Q: What chemical problem does this site on ZapA, a cell division protein from Bacteroidales, pose for an antibody Fv?

Target: MNDKLKINLIIAGSSHTLFIKPEEEELIRKAAKLIEIKLANYTGRLGADKTKTQQDFLSMTALELSYAYLKMKESRDVDMLAQSIKELDEDLGGYLKND

Starting design: VH: QVQLQQSGAELVRAGSSVKMSCKASGYTFTDYDMNWVKQRPGQGLEWIGYIDPGSGRTSYNEKFKGKTTLTVDRSSSTAYMQLRSLTSEDAAVYFCARGPPRVFVWSTSRFESWGQGTTLTVSS VL: DIQMTQTTSSLSASLGDRVTISCRASQDVFYDLNWYQQKPDGTVKLLIYYAIFLHSGVPSRFSGSGSGTDYSLTISNLEHEDIATYFCQQNLSLSPTFGGGTKLEIK

Here is the predicted structure of the unmutated complex.
């Protein structure tokens, strides 16, 4: 039986109710904290601009975090390819030596 | 190519003020925040603050708010830092530094270009 | 303020070695951490940003790693020009802070 934990998160002034696996609570709360930190940074830097709203700052937060995610994923994909090439080179060298 | 050319070494009496400069070239001066960083021997690096040369808006590390005034001259693409009421604690090397364009607000404190530093000595 | 700690103030190594410089933050900085190199003449360069990305023009023998509060800069195949002091810097908050630096010397 999968037991779910009910949690409440405040993100950008809005309350959100989630039902999660208990082992994921820490990571989910850290994710919410990161959103709030970035939102506070944009508000602090751009809040004097009266043409900007909280929706703008939340959009900028989402863009930054999405860009960081995609860039980190791209870096990992390159590392996986480089490791695959290294493993192939080692396998080929071993094969040639054993012949 | 981005260059940040800082003014020469200063020897200044305790209690007085000093104003040092950072002349920028190789990029659009008003598109980037200009940051200032302090380095005392054996103390590492401390961020002082930044100025937006387009608007003149500043942001200061709380530690430096009574000490420091940041200004710019857009026509000469030059940033200035004034330190007041000098003490021996102000003797340091001071750097100007620039990050990515302001339109990338999430990374303005990624200091991609640095000036050569201005050494400040404070005499009794 | 987020405190950045580099507990090793100096480090000696031989040419060709692999060295690792550590940095610890007082709280999770979510990979928002940069590494800088200061040469003996005082010049400062950005090496790594967002914990793992190599800045343009930096040799591939430099790499960054870590997560949470613990981050590292690794230099493989150490060369003479790598004699420098290395600083970490958190970029998570609006008031960035630096580690105390790690001076690297070649034996």
């Amino acid at each position: 039986m999968n037991d779910k934990l009910k949690i409440n998160l405040i993100i950008a002034g809005s309350s959100h109710t989630l039902f999660i696996k208990p082992e994921e609570e820490e990571l989910i709360r850290k994710a919410a904290k990161l959103i709030e930190i970035k939102l506070a940074n944009y508000t602090g830097r751009l809040g004097a601009d009266k043409t900007k709203t909280q929706q703008d700052f939340l959009s900028m937060t989402a863009l930054e975090l999405s860009y960081a995610y995609l860039k980190m994923k791209e870096s990992r994909d390159v590392d996986m390819l480089a490791q695959s090439i290294k493993e192939l080179d080692e396998d080929l060298g071993g094969y040639l030596k054993n012949d | 190519q981005v260059q940040l050319q800082q003014s020469g070494a200063e020897l200044v009496r305790a209690g007085s003020s000093v104003k040092m400069s950072c002349k920028a070239s190789g990029y659009t001066f008003t598109d980037y925040d200009m940051n200032w960083v302090k380095q005392r021997p054996g103390q590492g690096l401390e961020w002082i603050g930044y100025i937006d040369p387009g608007s003149g808006r500043t942001s200061y590390n709380e530690k430096f708010k009574g000490k420091t005034t940041l200004t710019v001259d857009r026509s000469s693409s030059t940033a200035y830092m004034q330190l007041r009421s000098l003490t021996s604690e102000d003797a340091a090397v001071y750097f100007c530094a620039r990050g990515p364009p302001r339109v990338f607000v999430w990374s303005t404190s990624r200091f991609e270009s640095w000036g050569q530093g201005t050494t400040l000595t404070v005499s009794s | 303020d987020i405190q950045m700690t580099q507990t090793t103030s100096s480090l000696s190594a031989s040419l060709g070695d692999r060295v690792t410089i550590s940095c610890r933050a007082s709280q999770d900085v979510f990979y928002d951490l940069n590494w800088y190199q200061q040469k003996p003449d005082g010049t400062v360069k950005l090496l790594i940003y967002y914990a793992i990305f190599l800045h343009s023009g930096v040799p591939s023998r430099f790499s960054g790693s870590g997560s949470g509060t613990d981050y590292s800069l690794t230099i493989s195949n150490l060369e003479h020009e790598d004699i420098a002091t290395y600083f970490c810097q958190q970029n998570l908050s609006l008031s960035p802070t630096f580690g105390g630096g790690t001076k690297l010397e070649i034996k």

A: Its helices mix nonpolar side chains with lysines, an arginine and a glutamate, so a binder must cover greasy surface while accommodating charge. Every structure and outcome here is computed, not measured. Numbering is sequential along each chain; binder residues carry VH or VL, and the rest are the target's.

Q: Is the VH E112A variant predicted to bind more strongly or more weakly than the starting design?

A: Neither, about on par. Neither glutamate nor alanine makes a lasting target contact from this CDR-H3 position, so the charge seems dispensable. The start remains the running best.

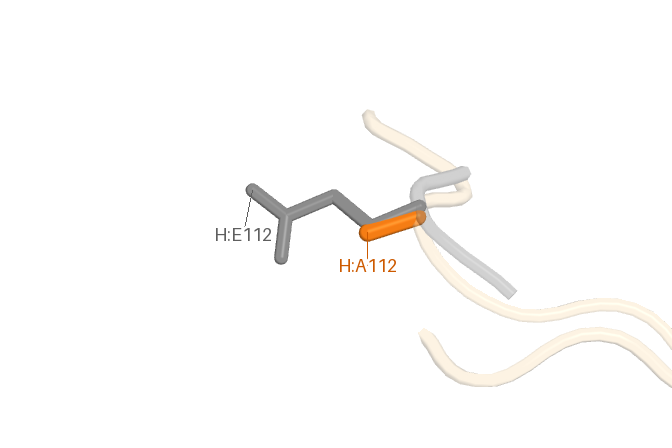
VH E112A, with no target residue near enough to draw; close-ups show the old side chain gray, the new one orange and target residues blue. Only one of the repeated predictions is pictured each time, with dashes for its possible hydrogen bonds; some don't hold up in repeat predictions, and the text doesn't count them.

Q: Is VL Y49R expected to keep, gain or lose binding?

A: Likely to keep it. The framework tyrosine rests against K71, whereas arginine finds no steady partner. Elsewhere VH R57 picks up A48. The tyrosine's contact appears to matter little, and the edit is set aside.

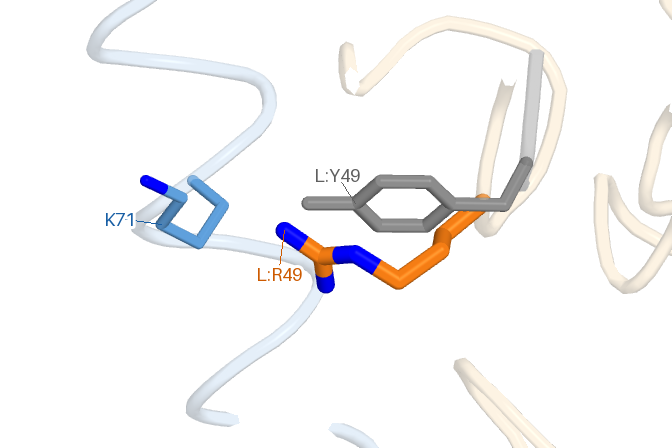
VL Y49R beside target K71.

Q: Does VH V105L damage the modelled interface?

A: No, it likely benefits binding. Valine in CDR-H3 packs against Y42; leucine keeps that contact and adds a backbone hydrogen bond to the same residue. The longer side chain may seat the loop better. This becomes the running best.

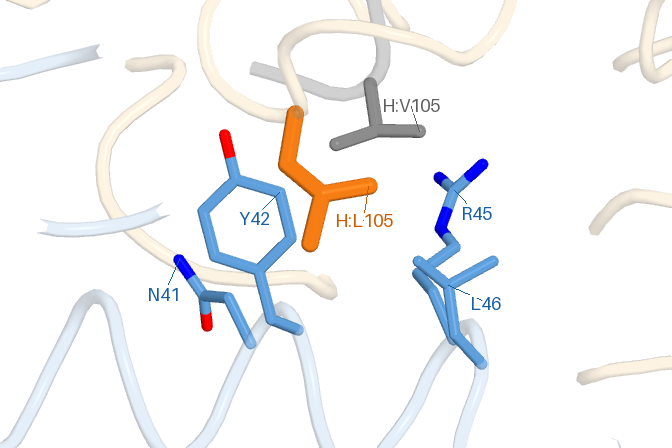
VH V105L with target N41, Y42, R45 and L46.

Q: Is the VL Y49H variant predicted to bind worse than the running best?

A: No, they're comparable. The tyrosine only grazes K71 in the running best, so little is lost when histidine makes no steady contact. VH L105 also reaches Y67, without evident benefit. The tyrosine stays.

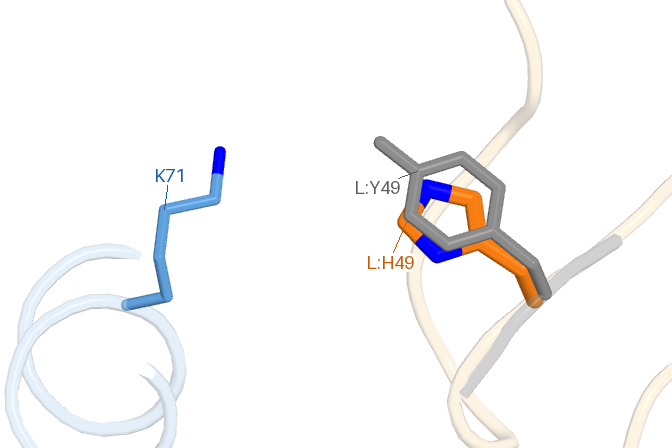
VL Y49H beside target K71.

Q: For VL L92Y, which way does computed binding move?

A: Downward. Leucine in CDR-L3 lies against I37 and makes a backbone hydrogen bond to N41. With tyrosine the binder sits differently, and this residue instead packs and hydrogen-bonds at G44 and R45. The ring may be too bulky for the original spot, so leucine stays.

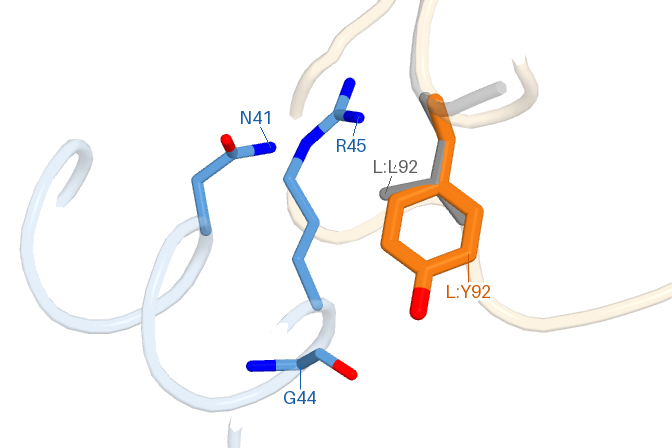
VL L92Y with target N41, G44 and R45, the old binder laid onto the new pose.

Q: If we make VL Y49T, do we lose predicted affinity?

A: No, it is kept. Threonine gives up the faint touch on K71. Elsewhere VH W106 gains a backbone hydrogen bond to R45 and VH S107 meets Y42, while VH Y50 leaves R45 and VH R102 brings a like charge near it. These shifts give no net gain, and the running best stands.

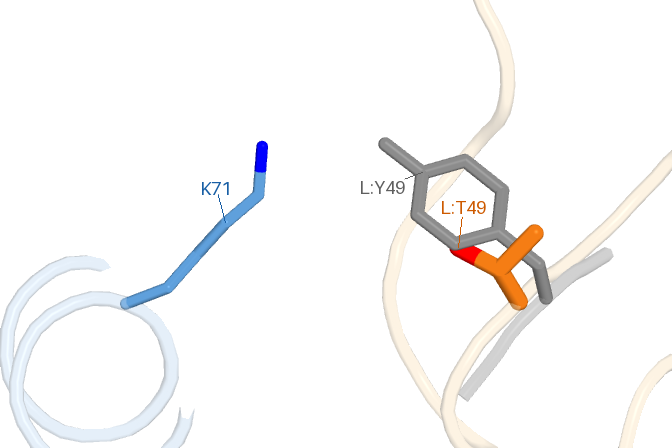
VL Y49T beside target K71.

Q: Is the VL F53Y variant a stronger or weaker binder in the predictions?

A: Stronger. Phenylalanine in CDR-L2 covers K71 and M72. Tyrosine stays against K71 and hydrogen-bonds to the M72 backbone, which plausibly anchors the ring. Other changes may contribute: VH Y50 hydrogen-bonds to R45 and VH W106 meets L63, while VH R57 and VL L94 release R45. The edit is carried forward.

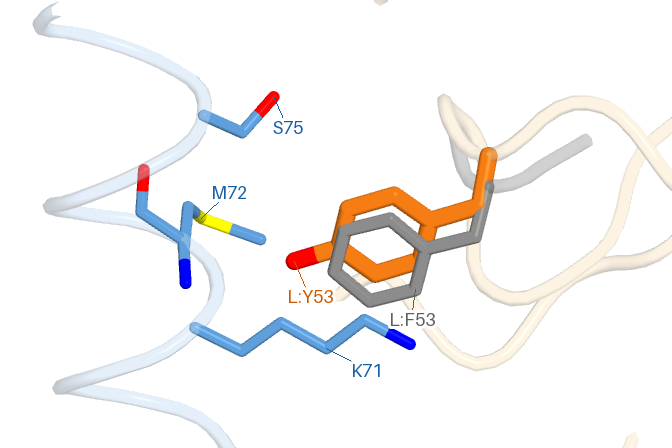
VL F53Y with target K71, M72 and S75.

Q: Should we expect VH L105Y to keep, gain or lose binding?

A: Likely to keep it. Leucine now touches Y42 and M60, while tyrosine touches L46 and M60. Trading one hydrophobic neighbour for another suggests room for a ring but no reward for it. Leucine is retained.

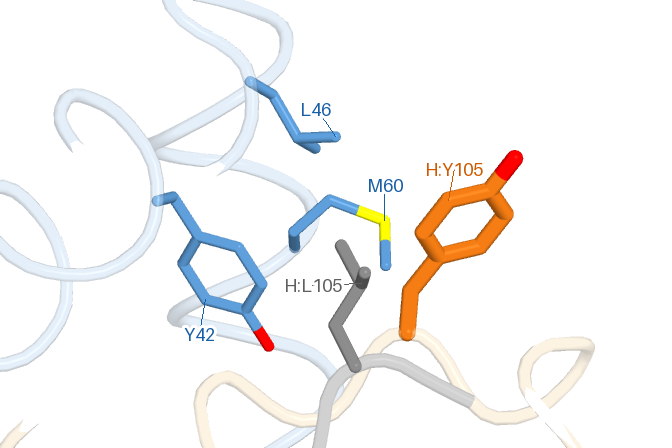
VH L105Y with target Y42, L46 and M60.

Q: Does VL F30G harm the predicted interface?

A: Yes, binding likely suffers badly. The CDR-L1 phenylalanine lies across K30 and L34, and with glycine the binder cannot be placed reliably. Removing the ring probably uncovers that nonpolar surface, and glycine may also loosen the loop. The edit is dropped.

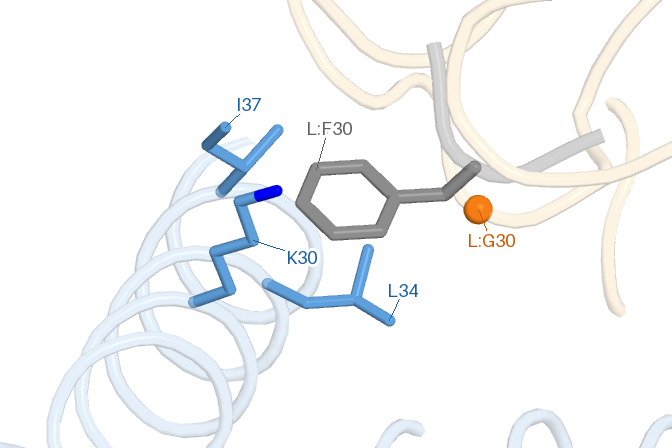
VL F30G with target K30, L34 and I37.

Q: Is the VL L92I variant expected to bind worse than the running best?

A: No, about equally. Isoleucine preserves both the packing on I37 and the backbone hydrogen bond to N41, and VL F30 now touches I37 too. An aliphatic side chain of the same size apparently does the same job. Leucine stays.

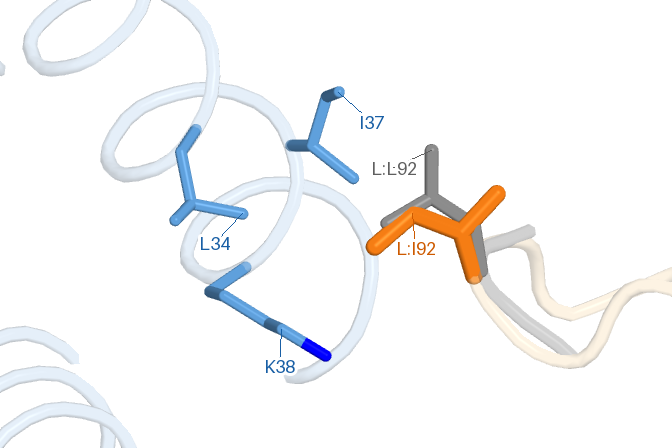
VL L92I with target L34, I37 and K38.

Q: In which direction does VL L92S shift modelled binding?

A: Sharply downward. Leucine's contacts with I37 and N41 give way to an uncertain binding position. Serine has the same backbone groups, so the likelier problem is a side chain too small and polar to cover I37. It is not kept.

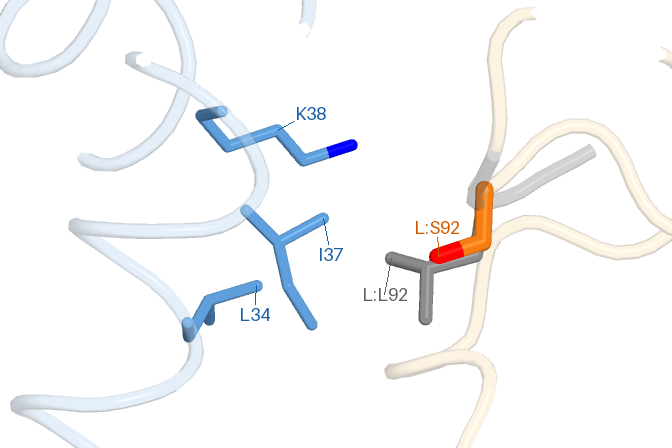
VL L92S with target L34, I37 and K38.

Q: Does VH T108S cost predicted affinity?

A: No, affinity holds. Threonine in CDR-H3 leans on R45, whereas serine hydrogen-bonds to it and VH Y50 loses its own hydrogen bond there. The arginine seems simply to swap partners, and the running best is unchanged.

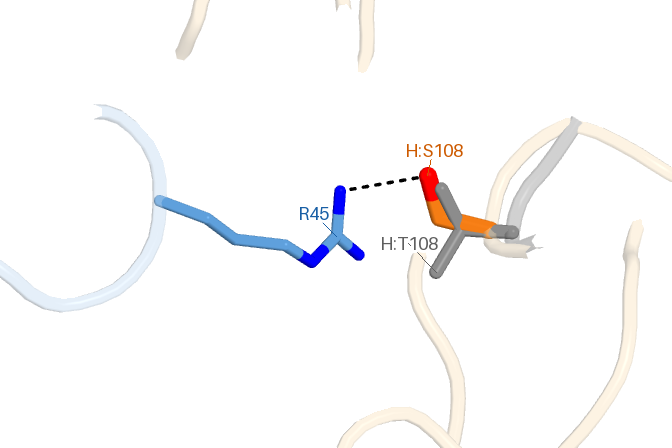
VH T108S beside target R45.

Q: With VL Y53 now in place, is the VL L92Y variant predicted to be stronger or weaker than the running best?

A: Much weaker. Where leucine holds I37 and N41, tyrosine leaves no dependable arrangement of the complex. This again suggests a limit on bulk, though the contacts do not explain why the penalty is larger this time. Leucine remains.

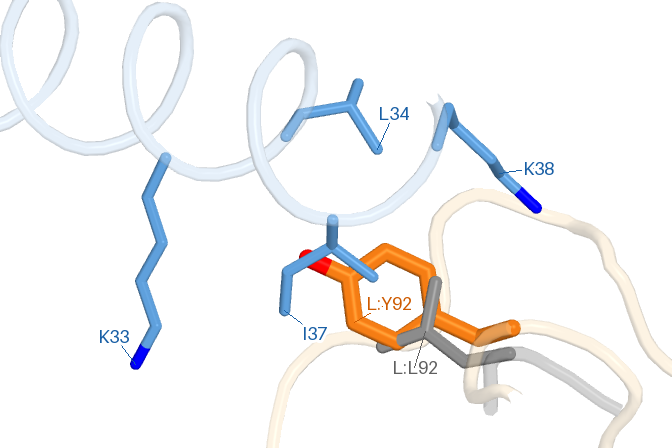
VL L92Y with target K33, L34, I37 and K38.

Q: Is VL D32Y expected to keep, gain or lose binding?

A: Likely to gain it. The CDR-L1 aspartate forms a salt bridge with K38, but in the starting design it also sits near the negative E64. Tyrosine packs along K38 and hydrogen-bonds to E64, so a neutral ring may suit this pair of opposite charges better than an acid. Meanwhile VH F104 gains M60 and L63, VH L105 gains N41, and VH W106 leaves L63. This is the new running best.

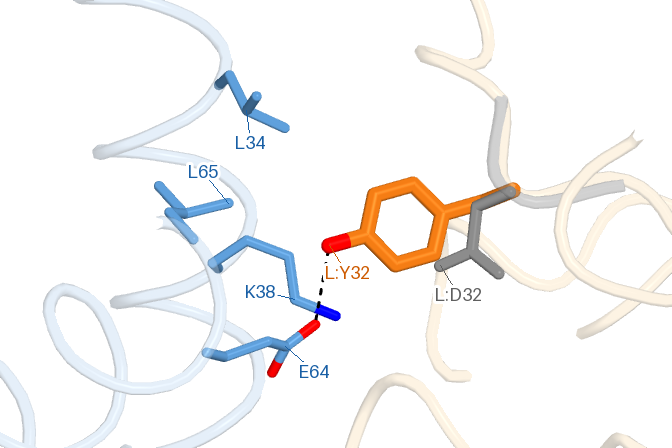
VL D32Y with target L34, K38, E64 and L65.

Q: Does VL S93L damage the computed interface?

A: No, binding likely holds. Serine in CDR-L3 only brushes N41, and leucine just skims I37 and N41, while VH F104 loses M60. The extra nonpolar bulk seems to find little to cover, so serine stays.

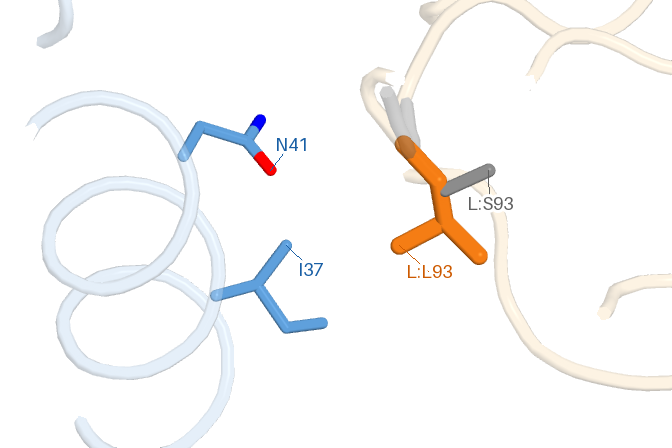
VL S93L with target I37 and N41.

Q: Which design is best overall?

A: The one combining VH V105L, VL F53Y and VL D32Y. It is predicted to bind far better than the start, with a confidently modelled interface.

Final design: VH: QVQLQQSGAELVRAGSSVKMSCKASGYTFTDYDMNWVKQRPGQGLEWIGYIDPGSGRTSYNEKFKGKTTLTVDRSSSTAYMQLRSLTSEDAAVYFCARGPPRVFLWSTSRFESWGQGTTLTVSS VL: DIQMTQTTSSLSASLGDRVTISCRASQDVFYYLNWYQQKPDGTVKLLIYYAIYLHSGVPSRFSGSGSGTDYSLTISNLEHEDIATYFCQQNLSLSPTFGGGTKLEIK

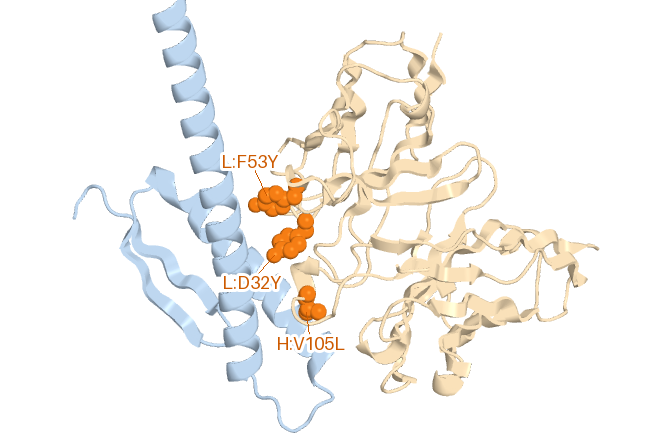
The final complex, target pale blue and binder pale orange, with side chains that differ from the start as orange spheres.

Q: What does this target want from a binder?

A: The predictions favor well-fitted nonpolar side chains: an aromatic at VL 30 over K30 and L34, leucine or isoleucine at VL 92 against I37, and leucine or tyrosine at VH 105. They also favor tyrosines that both pack and hydrogen-bond, at VL 32 by K38 and E64 and at VL 53 by K71 and M72.

The modelled interface also rests on residues never varied here: VH F104 and VH W106 along the helix from M60 to K71, VL Y31, VL Y50 and VL I52 around M72, and salt bridges from VH D33 to R45 and VL D28 to K30.

VL 49, VL 93, VH 108 and VH 112 tolerate the edits tried without clear gain. The predictions argue against glycine at VL 30 and against serine or tyrosine at VL 92, and they prefer tyrosine to an acid at VL 32, even at the cost of a salt bridge.